The target is a DUF2794 domain-containing protein from Alphaproteobacteria. Its binding site combines a helical face, neighboring strands and an N-terminal loop.

Target sequence: MSDVLSFDDHPPARPVLANRPGRDLATIFFDRRELRLILDIYGYMVARGEWRDYAIGQHRDSCTFAVFRRTADGALYRIRKEPALANRQGAYSVVSASGQVLKRGRELAQVLKVFDKKRLRVVD

The binder is a nanobody, starting from: QLQLVESGGGLVQAGGSLRLSCTASGSQLLMGWFRQGPGKEREFVAVINVDSGKTYYVDSVKGRFTISRDNAKNTLYLQMNSLKSEDTAVYYCAAIADDYTASTYWGKGTRVTVSS

Every structure here is computed, so read each change in binding as a prediction, not a measurement. Numbering runs sequentially along each chain, without an antibody scheme. Residues belong to the binder unless marked as the target's. The starting design is the first running best.

## Candidate 1

Q: Is histidine in place of Tyr56 worth synthesizing for tighter binding?

A: Probably not; predicted binding looks unchanged. Either ring lies against target Gly43, Tyr44 and Ala47, suggesting that this helical patch does not require tyrosine.

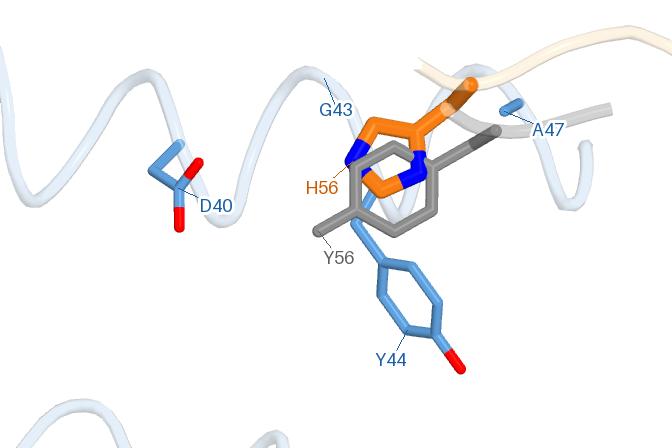
Histidine (orange) in place of Tyr56 (gray), with target Asp40, Gly43, Tyr44 and Ala47 (blue). Dashes in these pictures mark polar contacts in a single prediction; the text follows the consensus of the predictions, so the two can differ.

## Candidate 2

Q: Does tryptophan in place of Asp51 leave binding unchanged?

A: Yes, predicted binding holds about level. The salt bridge to target Arg36 disappears, but the broad indole rests against that arginine, perhaps compensating.

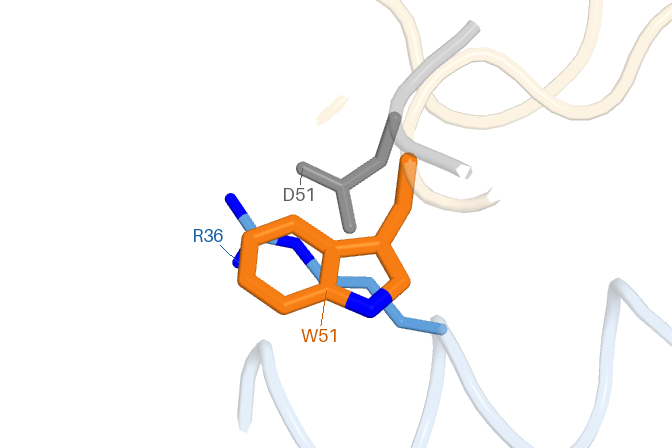
Tryptophan in place of Asp51, with target Arg36.

## Candidate 3

Q: How does tyrosine in place of Asp99 compare with the running best?

A: It is predicted to bind more tightly and becomes the running best. Neither side chain touches the target steadily, so the benefit may be indirect. The binder repositions: Asp51 switches its salt bridge from target Arg36 to target Arg32, Leu29 reaches the latter too, and Asn49 hydrogen-bonds to the target's Arg36 backbone.

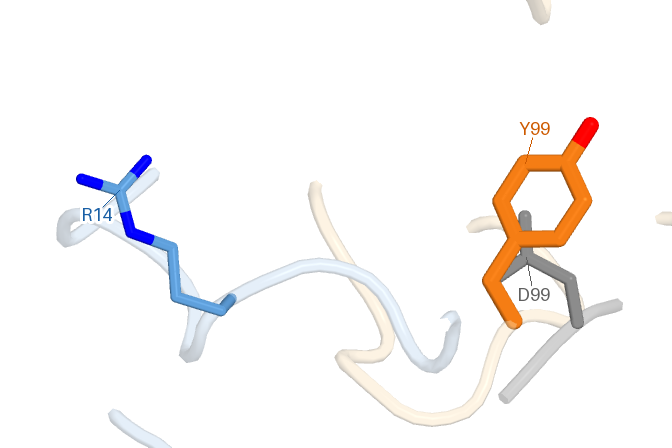
Tyrosine in place of Asp99, with target Arg14.

## Candidate 4

Q: Is binding better or worse with glutamate in place of Ser27?

A: Neither; predicted binding is about equal. A hydrogen bond to target Arg32 becomes a salt bridge, but Asp98 loses its own bridge to that arginine, possibly an even trade.

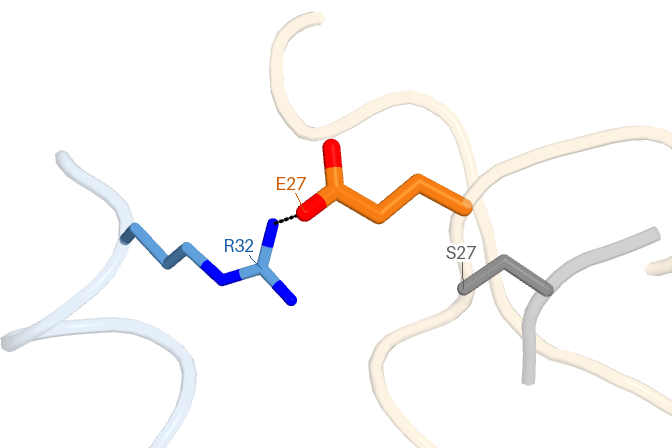
Glutamate in place of Ser27, with target Arg32.

## Candidate 5

Q: Will binding weaken with valine in place of Leu29 and threonine in place of Ser103?

A: Yes, the predicted loss is large. Leucine spans target Arg32, Leu35 and Leu39, while the shorter valine reaches only the last. Threonine loses serine's faint contact with target Tyr54, and the binder shifts. Neither mutation can be blamed alone.

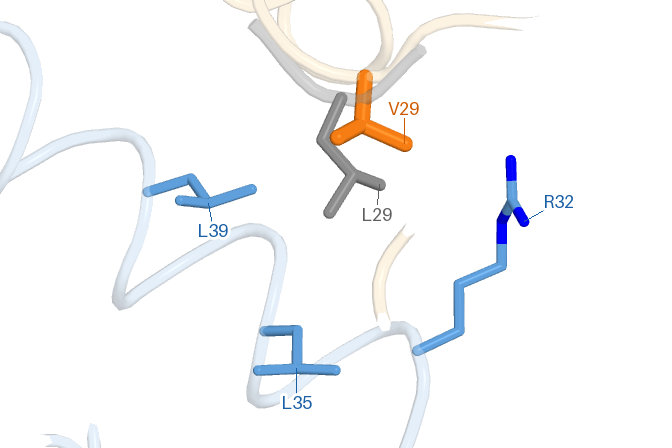
Valine in place of Leu29, with target Arg32, Leu35 and Leu39.

## Candidate 6

Q: Would you keep or drop alanine in place of Ser52?

A: Drop it; predicted binding suffers. Alanine lacks the hydroxyl that hydrogen-bonds to target Asp40, the likely cause. Asn49 also loses its bond to the target's Arg36 backbone.

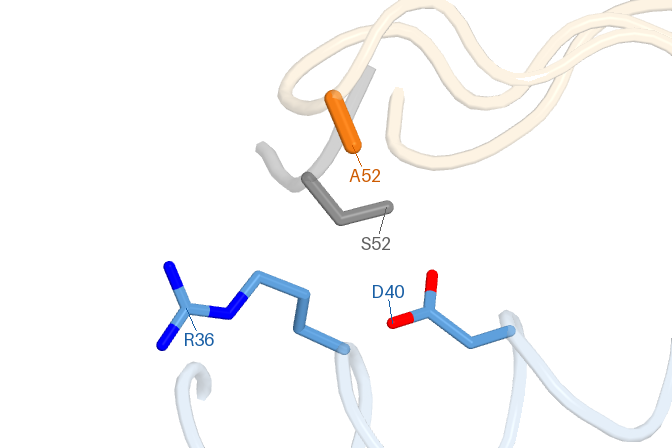
Alanine in place of Ser52, with target Arg36 and Asp40.

## Candidate 7

Q: Is glutamine in place of Asn49 worth making for tighter binding?

A: No, it is expected to bind worse. The longer amide keeps the hydrogen bond to the target's Arg36 backbone, but both it and Ser52 lose their bonds to target Asp40. This network seems to need precise spacing.

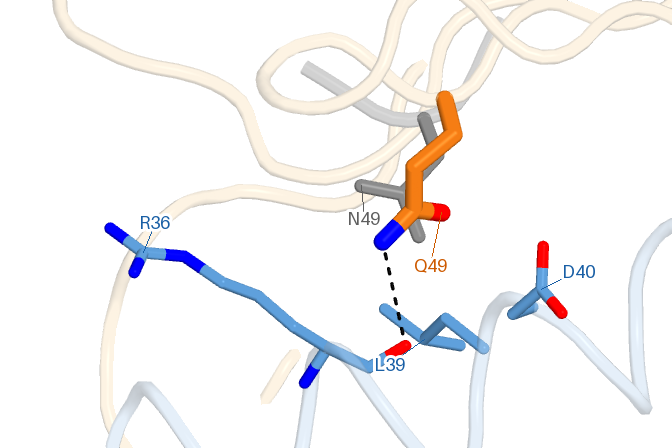
Glutamine in place of Asn49, with target Arg36, Leu39 and Asp40.

## Candidate 8

Q: Does phenylalanine in place of Asp51 leave binding unchanged?

A: No, predicted binding falls sharply. The ring touches target Arg32 and Arg36 but cannot form a salt bridge, and the binder moves, costing Leu29 and Ile96 contacts. Tryptophan's earlier tolerance suggests that aspartate matters more once it pairs with target Arg32.

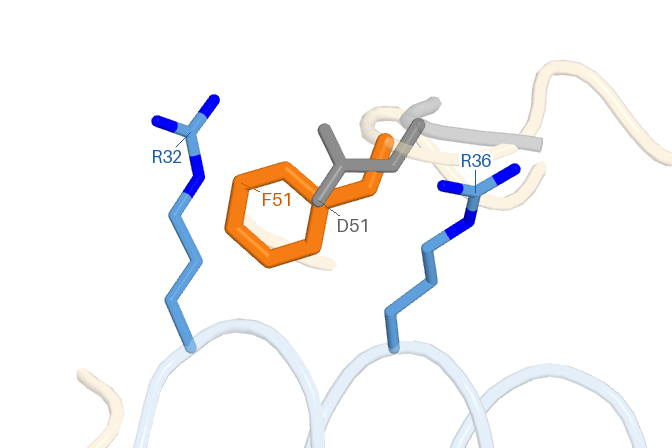
Phenylalanine in place of Asp51, with target Arg32 and Arg36.

## Candidate 9

Q: How does aspartate in place of Leu30 compare with the running best?

A: It is predicted to bind far more weakly, and no reliable bound arrangement emerges. Leucine nestles against target Phe7 and Leu39, where burying a carboxylate is probably costly.

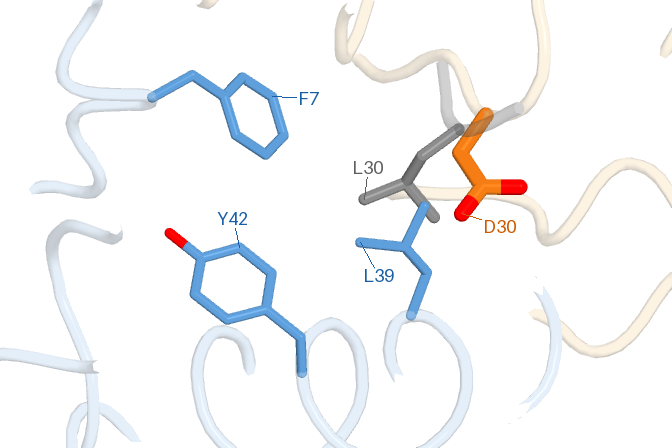
Aspartate in place of Leu30, overlaid on the earlier pose, with target Phe7, Leu39 and Tyr42.

## Candidate 10

Q: Is binding better or worse with arginine in place of Lys54 and valine in place of Thr101?

A: Neither; modeled binding is similar. Arginine preserves the salt bridge to target Asp40, and valine meets target Val16, where threonine only grazes the target. The binder shifts and loses backbone hydrogen bonds to target Tyr54 and Gln58, perhaps offsetting any gain.

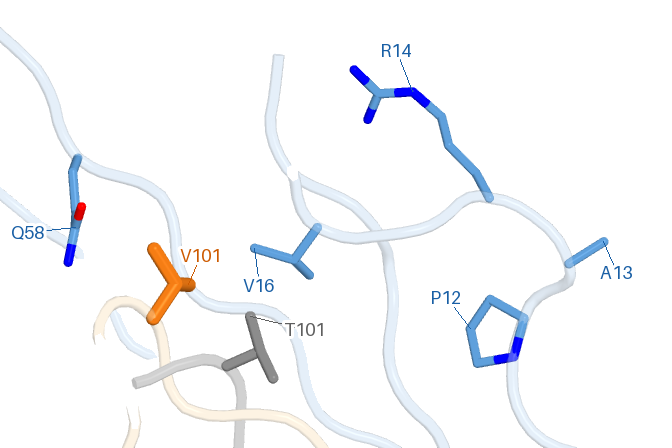
Valine in place of Thr101, with target Arg14, Val16 and Gln58.

## Candidate 11

Q: Will the target be held less tightly with arginine in place of Leu30?

A: Yes, far less tightly in the prediction, with no trustworthy placement of the binder. Both charges fare badly here, suggesting that target Phe7 and Leu39 need a nonpolar partner.

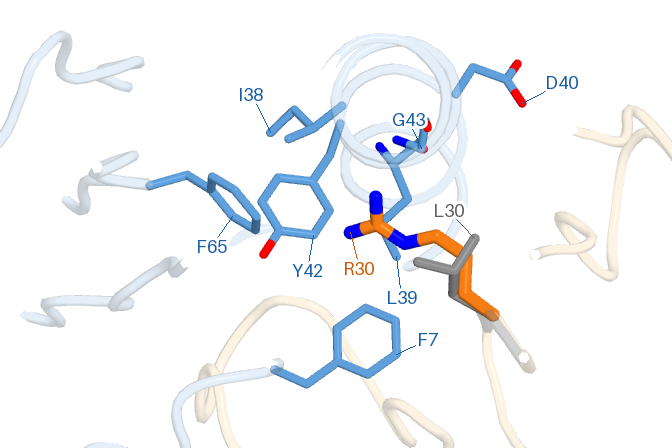
Arginine in place of Leu30, overlaid on the earlier pose, with target Phe7, Leu39 and Tyr42.

## Candidate 12

Q: Would you keep or drop phenylalanine in place of Thr101?

A: Either way, predicted binding hardly moves, so threonine stays. It skims target Arg14, Ile56 and Gln58, while phenylalanine leans on target Arg20, a contact that apparently adds little.

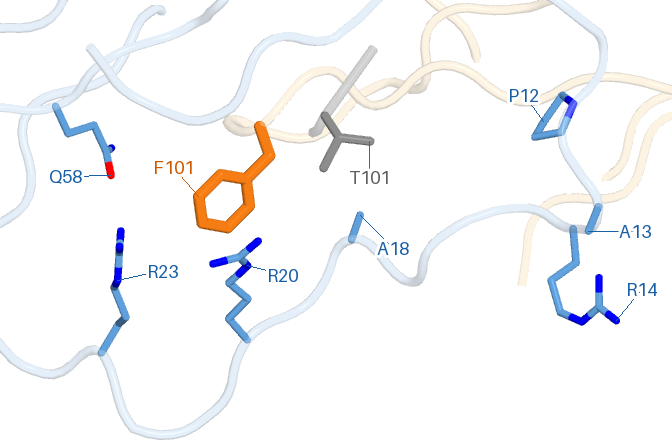
Phenylalanine in place of Thr101, with target Arg14, Arg20 and Gln58.

## Candidate 13

Q: Is glycine in place of Asp98, plus alanine in place of Ser103, worth synthesizing?

A: Probably not; predicted binding stays about the same. Glycine gives up the salt bridge to target Arg32, and alanine, like serine, just brushes target Tyr54. That bridge appears dispensable, though a new hydrogen bond from Thr101 to target Gln58 may compensate.

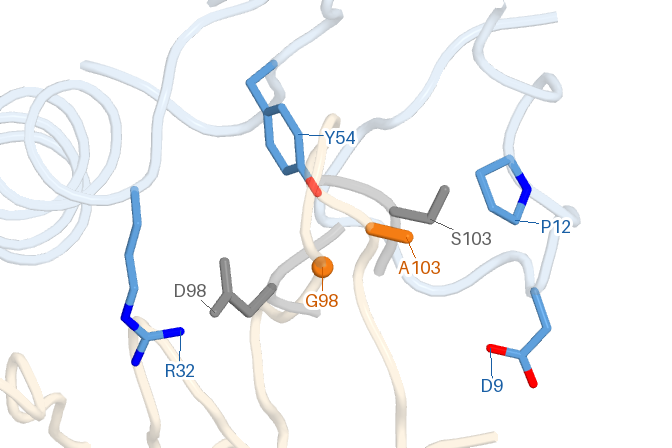
Glycine in place of Asp98 and alanine in place of Ser103, with target Arg32 and Tyr54.

## Candidate 14

Q: Does arginine in place of Leu29 leave binding unchanged?

A: No, predicted binding goes down. Arginine still touches target Leu35 but loses target Leu39 and brings positive charge near target Arg32. Repulsion plausibly contributes, and the binder changes position.

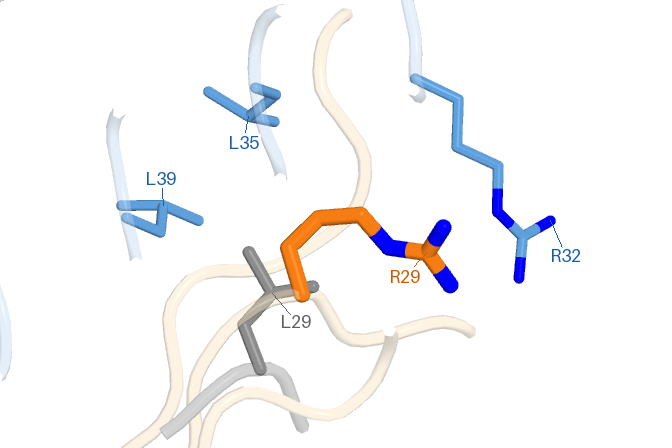
Arginine in place of Leu29, with target Arg32, Leu35 and Leu39.

## Candidate 15

Q: How does glutamine in place of Asp51 compare with the running best?

A: It is predicted to bind more weakly. Glutamine stays against target Arg36 but forfeits the salt bridge to target Arg32. In this arrangement, polarity apparently cannot replace charge.

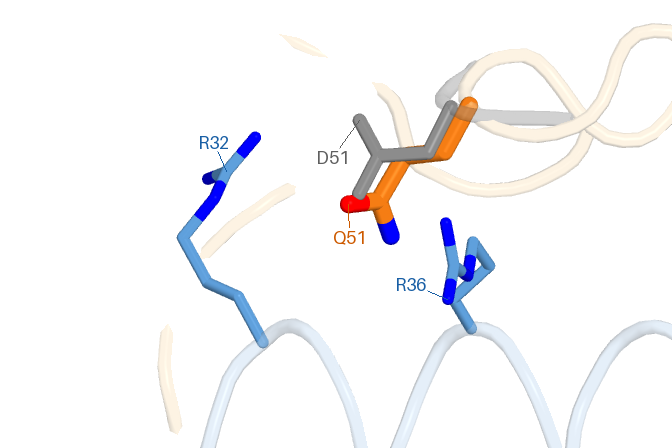
Glutamine in place of Asp51, with target Arg32 and Arg36.

## Candidate 16

Q: Is binding better or worse with phenylalanine in place of Tyr56 and arginine in place of Tyr100?

A: Better, by prediction, and both join the running best. Phenylalanine still covers target Gly43 and Tyr44. Arginine keeps the contact with target Phe29 and the backbone hydrogen bond to target Gln58. The binder resettles, bringing Ala102 against target Ile56 while losing other contacts. These changes neither clearly explain the gain nor single out one mutation.

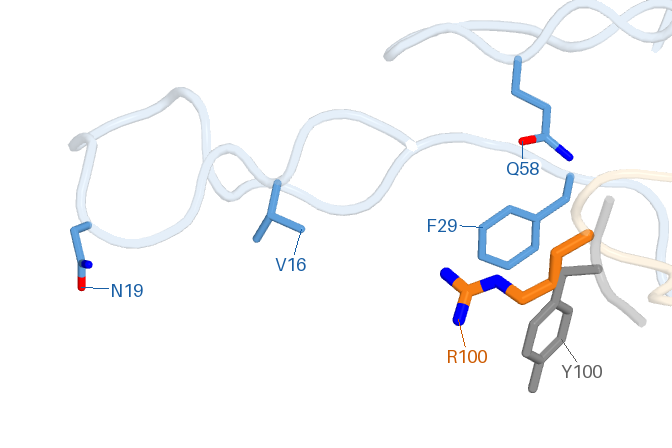
Arginine in place of Tyr100, with target Phe29 and Gln58.

## Candidate 17

Q: Will binding weaken with histidine in place of Tyr99?

A: No, it is predicted to be about as tight. Tyrosine only grazes target Phe30 and Leu35, and histidine makes no lasting contact, so there seems little to lose.

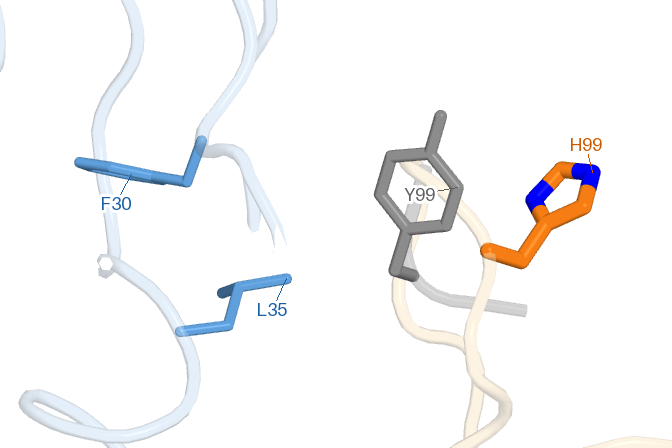
Histidine in place of Tyr99, with target Phe30 and Leu35.

## Candidate 18

Q: Would you keep or drop valine in place of Leu29 on its own?

A: Either would do; predicted binding is similar, and leucine stays. Both touch target Arg32 and Leu39. Candidate 5's loss may therefore reflect Thr103, the pairing, or the different running best.

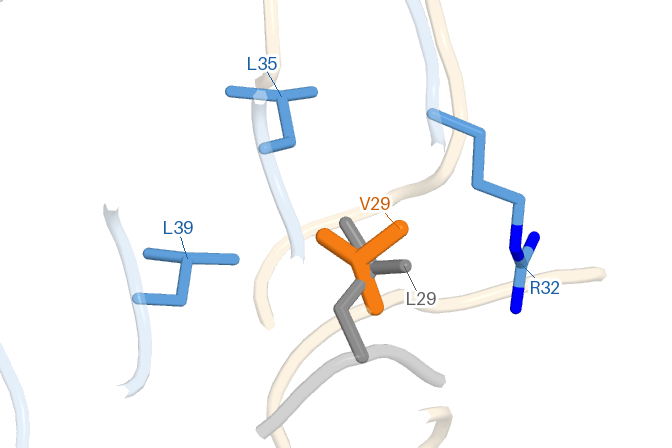
Valine in place of Leu29, with target Arg32, Leu35 and Leu39.

## Candidate 19

Q: Is leucine in place of Ala102 worth synthesizing for tighter binding?

A: Likely yes; predicted binding improves, and leucine is kept. It retains alanine's backbone hydrogen bond to target Tyr54 and contact with target Ile56, and adds packing against target Leu35, Tyr54 and Phe65. It probably fills a hydrophobic hollow between helix and strands.

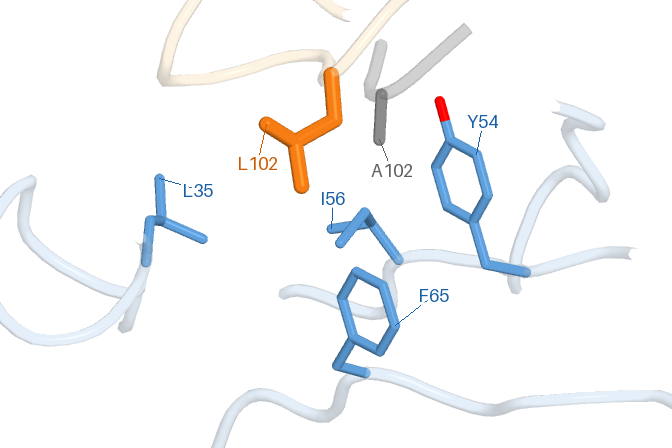
Leucine in place of Ala102, with target Leu35, Tyr54, Ile56 and Phe65.

## What this target wants

The overall best carries Phe56, Tyr99, Arg100 and Leu102. Its interface is confidently modeled, and its predicted binding is far better than the starting design's.

Final sequence: QLQLVESGGGLVQAGGSLRLSCTASGSQLLMGWFRQGPGKEREFVAVINVDSGKTFYVDSVKGRFTISRDNAKNTLYLQMNSLKSEDTAVYYCAAIADYRTLSTYWGKGTRVTVSS

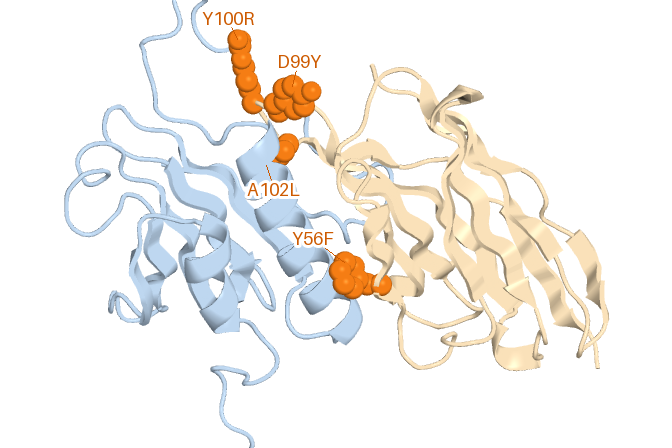
The final complex, with the target pale blue, the binder pale orange and the mutated side chains as orange spheres.

The predictions favor a nonpolar core: Leu30 against target Phe7 and Leu39, and leucine over alanine at binder position 102. Phe34, Ile96 and Trp106 also surround target Phe7, though no candidate tests them.

Along the helix, they favor short hydrogen-bonding Asn49 and Ser52 and a positive residue at position 54, all facing target Asp40, with Asp51 paired to target Arg32. Several rings suit binder position 56, position 99 prefers tyrosine to aspartate and tolerates histidine, and position 101 is permissive.

They argue against either charge at Leu30, arginine at Leu29, lengthening Asn49, removing Ser52's hydroxyl, and neutralizing Asp51 once it pairs with target Arg32.